Target, a bacterial polyhydroxyalkanoic acid synthase or one domain of it: MHIQVPYKHSKDKLDAYNKTKSIITSDYFNQWDVEVEIECAEEHPRIIVQGSGFRLQVNFEETSCEAYLELGLKYKLFQGIIEKKITNELSRKL

Starting nanobody: QVQLQESGGGLVQAGGSLRLSCAASGSTSSLRLYGWYRQAPGKQRELVAVIYNTIAKYADSVKGRFTISRDNAKNTVYLQMDSLRPEDTAVYYCNAASGRLSPEEYWGQGTQVTVSS

The site on the target combined an acidic stretch around Asp33, Glu35 and Glu37 with a largely hydrophobic loop from Leu73 to Phe78. The binder's CDR1 reached both, its CDR2 and framework lay against the loop, and its CDR3 ran alongside Glu35. Numbering is sequential along each chain, rather than by an antibody scheme. All structures and outcomes here were computed, and none came from an assay.

When lysine 57 to glutamine and proline 103 to glycine were introduced into the starting binder, predicted binding improved. In CDR2, Gln57 kept the lysine's contacts with target Leu77 and Phe78 and added Ile81, while Gly103 in CDR3 grazed target Ser52. The binder's Tyr52 also gained a hydrogen bond to the backbone of target Trp32. Neither change was tested alone, and both were carried forward.

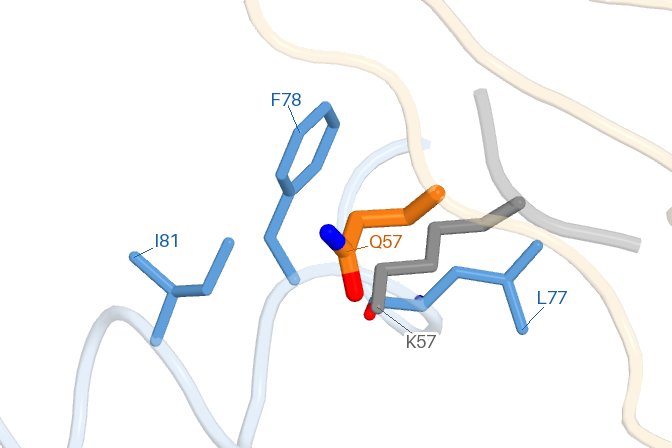
Lysine 57 to glutamine beside target Leu77, Phe78 and Ile81, with the old side chain gray, the new one orange and the target blue. Dashes in these pictures mark polar contacts in a single prediction; some don't hold up in repeat predictions, and the text doesn't count them.

Against this best design so far, a variant with tyrosine 52 to phenylalanine, isoleucine 55 to glutamate, glutamine 57 to glutamate and alanine 97 to isoleucine was predicted to be worse. Lacking a hydroxyl, Phe52 lost the bond to target Trp32 and settled against target Val34 and Phe78. Glu55 only skimmed the Phe78 ring that isoleucine had covered, plausibly a poor place for a charge. Glu57 kept its neighbors and Ile97 met target Lys74, but framework Tyr37 left target Leu73.

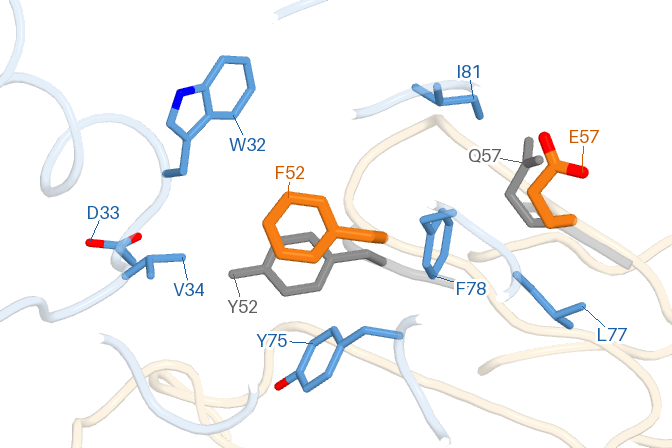
Tyrosine 52 to phenylalanine and glutamine 57 to glutamate, with target Trp32, Val34, Leu77 and Phe78.

The form with leucine 33 to isoleucine and valine 50 to lysine was modelled as gripping far less tightly. Leu33 in CDR1 had rested against target Lys74, Tyr75 and Phe78, and Val50 in CDR2 against Leu77 and Phe78. The variant had no reliable placement, so contacts could not explain the loss.

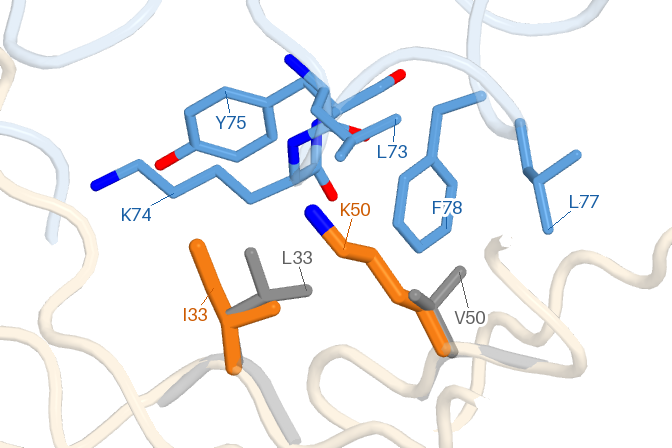
Valine 50 to lysine and leucine 33 to isoleucine, overlaid on the earlier pose near target Tyr75, Leu77 and Phe78.

Leucine 33 to valine with leucine 101 to valine counted as a large loss in predicted binding. Val33 retained only target Tyr75. In CDR3, Val101 kept its backbone bond to target Glu35 but no longer reached Val36, Glu37 or Gly51. New polar contacts from binder Ser98 and Arg100 apparently could not make up for the shorter side chains.

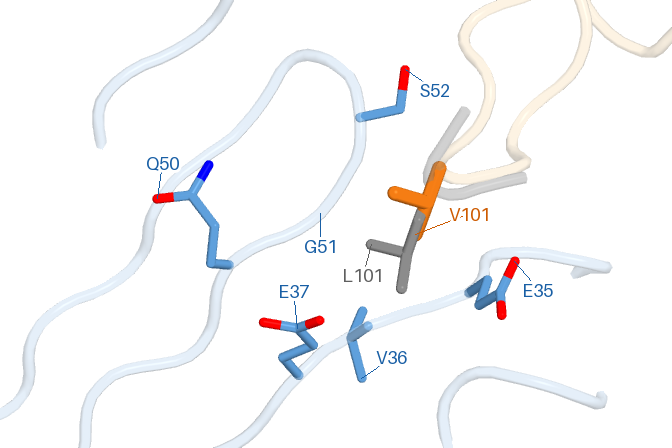
Leucine 101 to valine beside target Glu35, Val36, Glu37 and Gly51.

Leucine 33 to isoleucine, tyrosine 52 to phenylalanine, alanine 56 to proline and glutamine 57 to glutamate together seemed to leave predicted affinity intact. Ile33 let go of target Phe78, while Phe52 picked up that ring and target Val34 and lost its hydrogen bond, perhaps an even trade. Pro56 brushed Phe78 and Glu57 kept the glutamine's contacts. The changes were not retained.

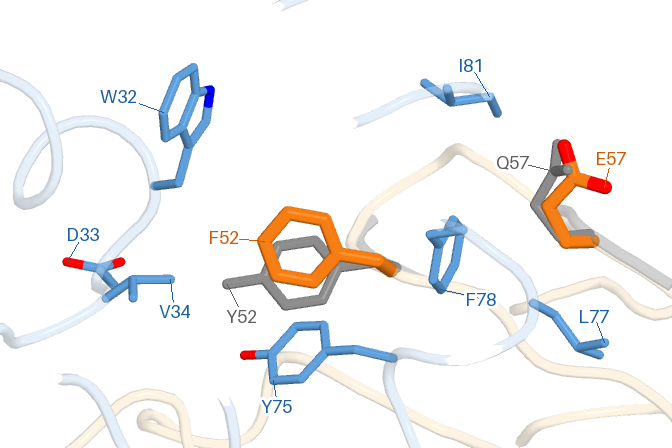
Tyrosine 52 to phenylalanine and glutamine 57 to glutamate, near target Trp32, Val34, Phe78 and Ile81.

When threonine 28 to isoleucine, leucine 33 to isoleucine and glutamate 105 to aspartate were introduced, predicted binding weakened. Ile33 again lost target Phe78, this time with no Phe52 to take it up, which may account for the decline. Position 28 stayed clear of the target, and Asp105 made only glancing contact with target Lys74.

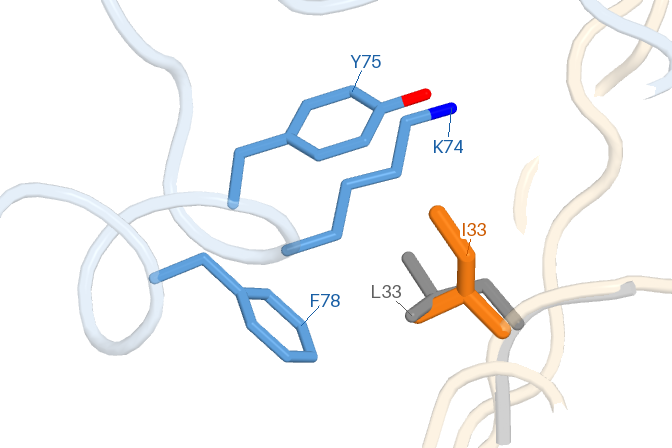
Leucine 33 to isoleucine beside target Lys74, Tyr75 and Phe78.

Compared with the best design so far, tyrosine 52 to phenylalanine, glycine 99 to tyrosine and glycine 103 to proline came out far worse in the prediction. Tyr99 preserved the backbone pairing with target Glu35 and added contact with Val34 and Tyr75, while Pro103 changed little. However, Phe52 lost target Trp32, and framework Tyr37 lost target Leu73. These shifts did not clearly explain so large a drop.

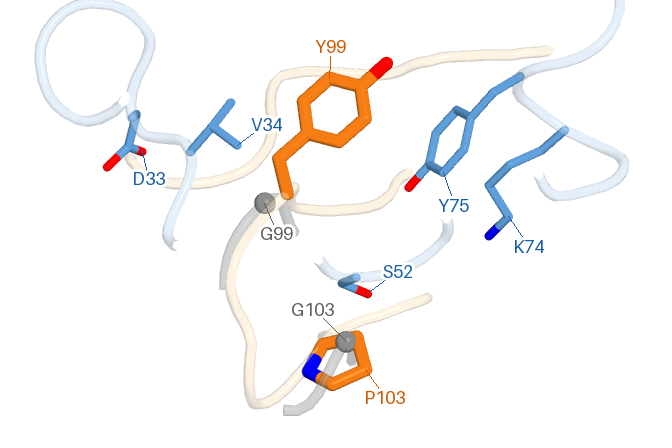
Glycine 99 to tyrosine and glycine 103 to proline, with target Val34, Ser52 and Tyr75.

The binder carrying leucine 33 to phenylalanine and isoleucine 55 to valine was expected to hold the target less tightly. Both new residues kept their predecessors' partners, including target Phe78, so the contacts left the result unexplained.

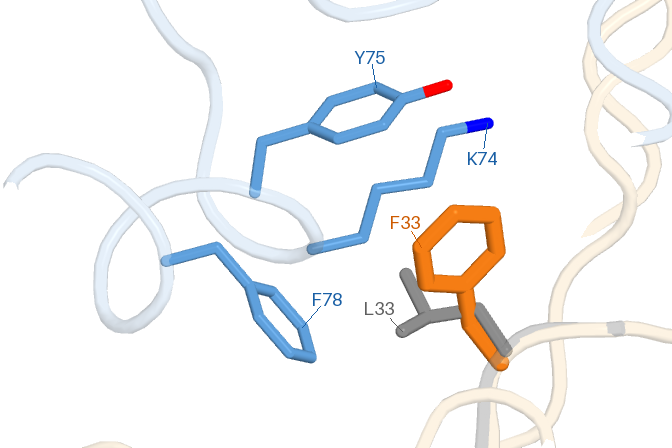
Leucine 33 to phenylalanine beside target Lys74, Tyr75 and Phe78.

Tyrosine 52 to aspartate with glycine 99 to asparagine amounted to a loss in predicted binding. Asp52 gave up the bond to target Trp32 and put a charge against Phe78. Asn99 lost the backbone pairing with target Glu35, and binder Arg32 loosened its contact with target Asp33. Any of these could have contributed.

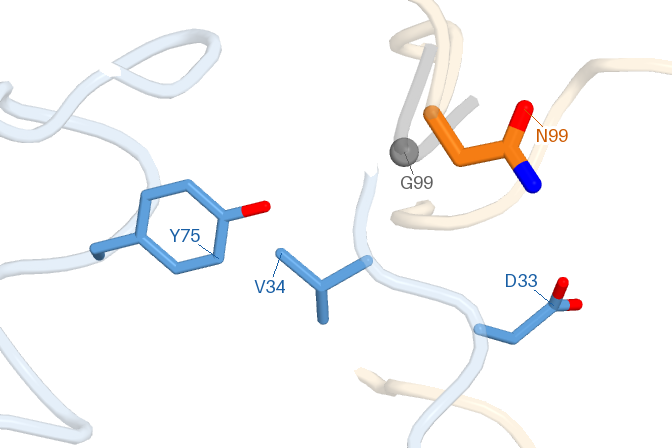
Glycine 99 to asparagine near target Asp33, Val34 and Tyr75.

Threonine 28 to isoleucine, arginine 32 to glutamine and valine 50 to lysine together appeared to enhance predicted affinity. Gln32 traded the salt bridge with target Asp33 for hydrogen bonds to target Tyr75 and the Trp32 backbone. Lys50 kept contact with target Leu77 and Phe78, presumably through its long carbon chain, and Ile28 remained off the interface. Elsewhere, binder Tyr52 bonded to target Asp33, and Ala97 and Ser98 engaged target Lys74. All three changes were carried forward.

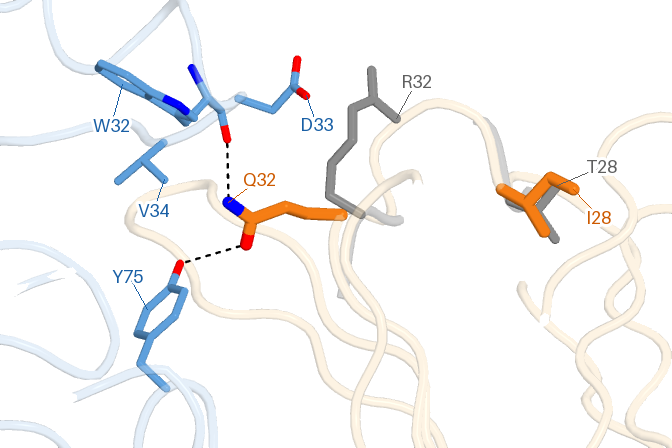
Arginine 32 to glutamine and threonine 28 to isoleucine, with target Trp32, Asp33 and Tyr75.

When leucine 33 to isoleucine and tyrosine 52 to phenylalanine were made in this new background, predicted binding weakened sharply. No dependable complex emerged. The binder's Tyr52 had been hydrogen-bonding to target Trp32 and Asp33, and removing its hydroxyl may have been costly in this setting.

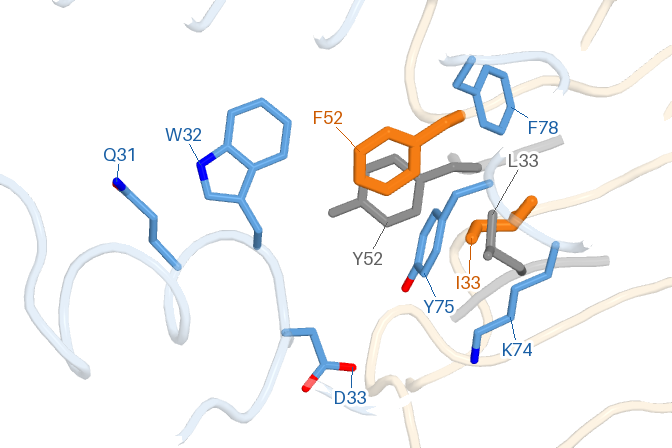
Tyrosine 52 to phenylalanine and leucine 33 to isoleucine, near target Trp32, Asp33, Tyr75 and Phe78.

Set against the best design so far, leucine 33 to aspartate, isoleucine 55 to valine, glutamine 57 to tyrosine and glycine 103 to histidine were computed to be far worse. The pose was uncertain. A carboxylate at binder position 33 would probably sit badly against target Tyr75 and Phe78, though that change was not isolated.

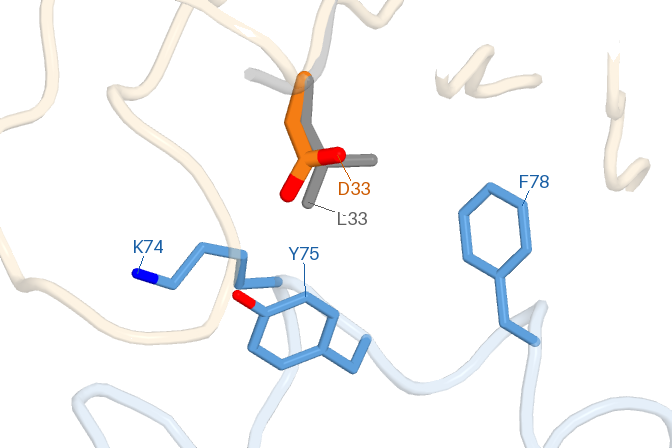
Leucine 33 to aspartate, overlaid on the earlier pose beside target Lys74, Tyr75 and Phe78.

The form with tyrosine 52 to phenylalanine, glutamine 57 to arginine, tyrosine 58 to arginine and arginine 100 to tyrosine had a much weaker predicted grip. It could not be placed with confidence. Possible causes included the missing Tyr52 hydroxyl, added charge near target Leu77, and the loss of an arginine beside target Glu35.

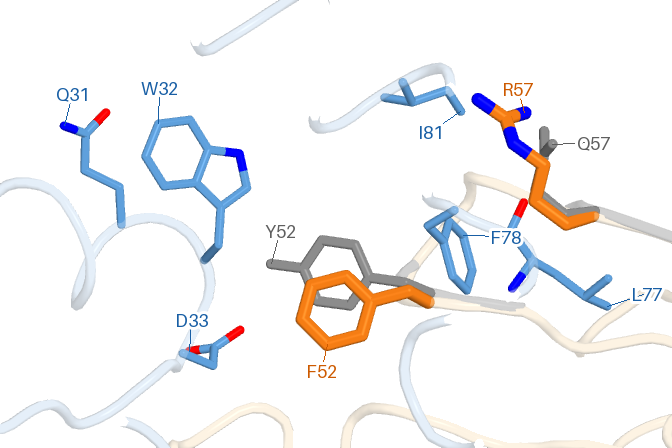
Glutamine 57 to arginine and tyrosine 52 to phenylalanine, overlaid on the earlier pose near target Trp32, Leu77 and Phe78.

Leucine 33 to glycine with alanine 59 to tryptophan rated as a heavy loss in predicted binding. No convincing pose was found. Glycine removed the side chain that had met target Lys74, Tyr75 and Phe78, and tryptophan may have crowded target Leu77.

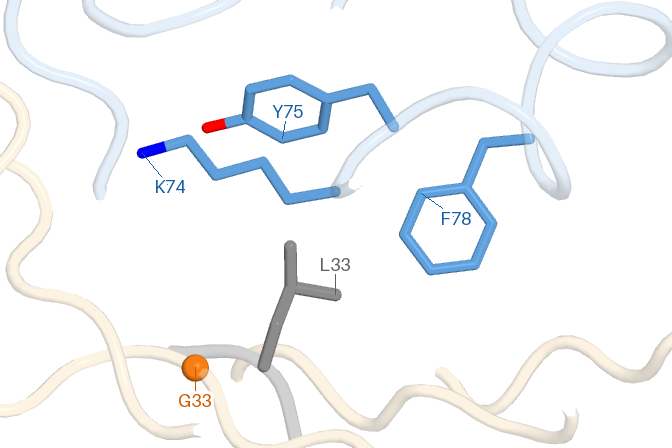
Leucine 33 to glycine beside target Lys74, Tyr75 and Phe78.

Leucine 33 to isoleucine, tyrosine 52 to phenylalanine and glutamate 105 to aspartate seemed to diminish predicted affinity greatly. As with the first two changes alone, the binder had no settled position. Shortening Glu105, which had no steady target contact, offered no rescue.

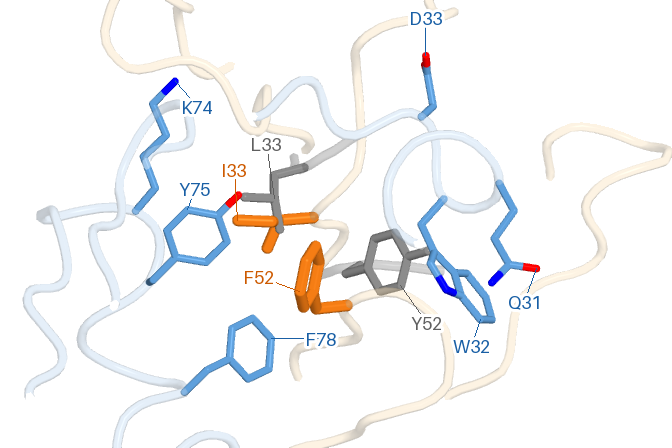
Tyrosine 52 to phenylalanine and leucine 33 to isoleucine, with target Trp32, Asp33, Lys74 and Phe78.

When glutamine 32 to arginine, leucine 33 to isoleucine, tyrosine 34 to valine and tyrosine 52 to phenylalanine were introduced, predicted binding improved greatly. Arg32 restored the salt bridge with target Asp33. Ile33 held target Lys74 and Tyr75, Phe52 nestled among target Val34, Tyr75 and Phe78, and Lys50 gained hydrogen bonds to the backbone of target Leu73 and Lys74.

Since Ile33 and Phe52 alone had fared badly in this background, the difference lay with Arg32, the binder's Val34 or both. The valine had no steady target contact, but its smaller size may have let neighboring residues rearrange. All four changes were carried forward.

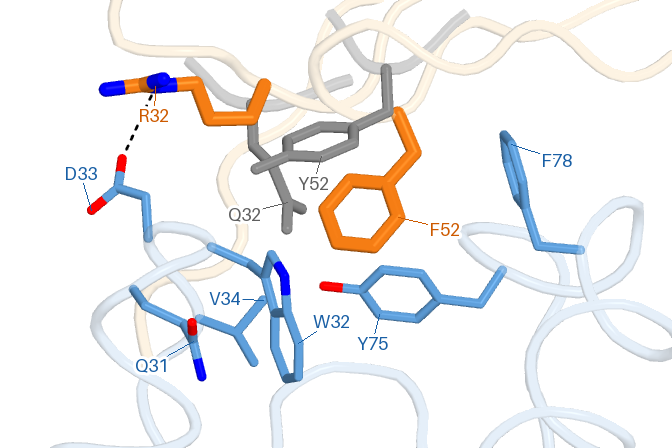
Tyrosine 52 to phenylalanine and glutamine 32 to arginine, with target Asp33, Val34, Tyr75 and Phe78.

Relative to that design, lysine 50 to valine, asparagine 53 to arginine, arginine 100 to tyrosine and glycine 103 to proline were predicted to be far worse. No trustworthy pose remained. Valine could not make the backbone bonds of Lys50, and tyrosine could not replace the salt bridges from Arg100 to target Asp33 and Glu35. Asn53, which had bonded to the target's Trp32 backbone, was gone too, so no single cause could be assigned.

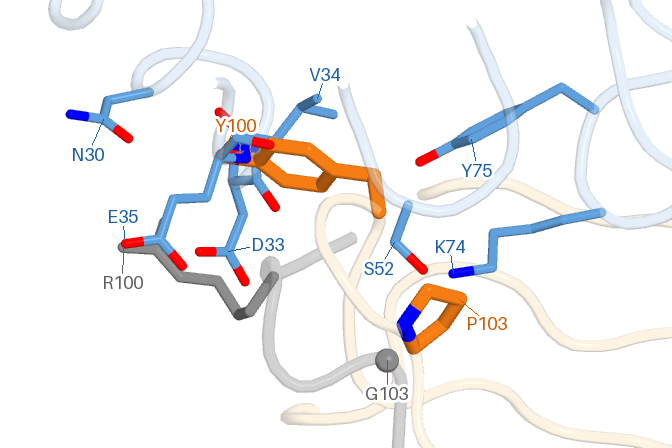
Arginine 100 to tyrosine and glycine 103 to proline, overlaid on the earlier pose near target Asn30, Asp33, Glu35 and Ser52.

The best design overall differed from the start by Ile28, Ile33, Val34, Lys50, Phe52, Gln57 and Gly103. It had a confidently modelled interface and was predicted to bind far better than the starting nanobody.

Final sequence: QVQLQESGGGLVQAGGSLRLSCAASGSISSLRIVGWYRQAPGKQRELVAKIFNTIAQYADSVKGRFTISRDNAKNTVYLQMDSLRPEDTAVYYCNAASGRLSGEEYWGQGTQVTVSS

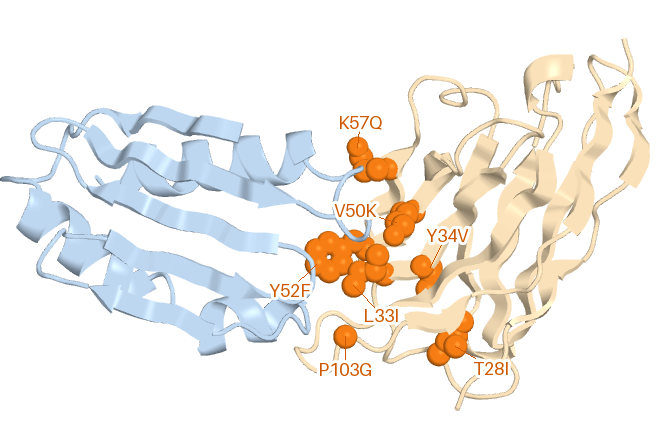
The final complex, with the target pale blue, the binder pale orange and side chains that differ from the start as orange spheres.

The predictions favored hydrophobic cover for the target's Tyr75, Leu77 and Phe78, supplied by binder Ile33, Leu47, Phe52 and Ile55, with neutral Gln57 reaching Ile81. Lys50 suited the same loop, combining a carbon chain with a tip that bonded to its backbone. Along the target's acidic stretch, they favored arginines at binder positions 32 and 100, Asn53 bonding to Trp32, and Gly99 and a full-length Leu101 pairing with Glu35.

They disfavored variants with small or acidic residues at binder position 33, acids at 52 or 55, a shorter residue at 101, or replacements for Gly99 or Arg100, although each came with other changes. Context mattered throughout: Ile33 and Phe52 gave a predicted gain only in the company of Arg32, Val34 and Lys50, so these binder positions are best judged as a set.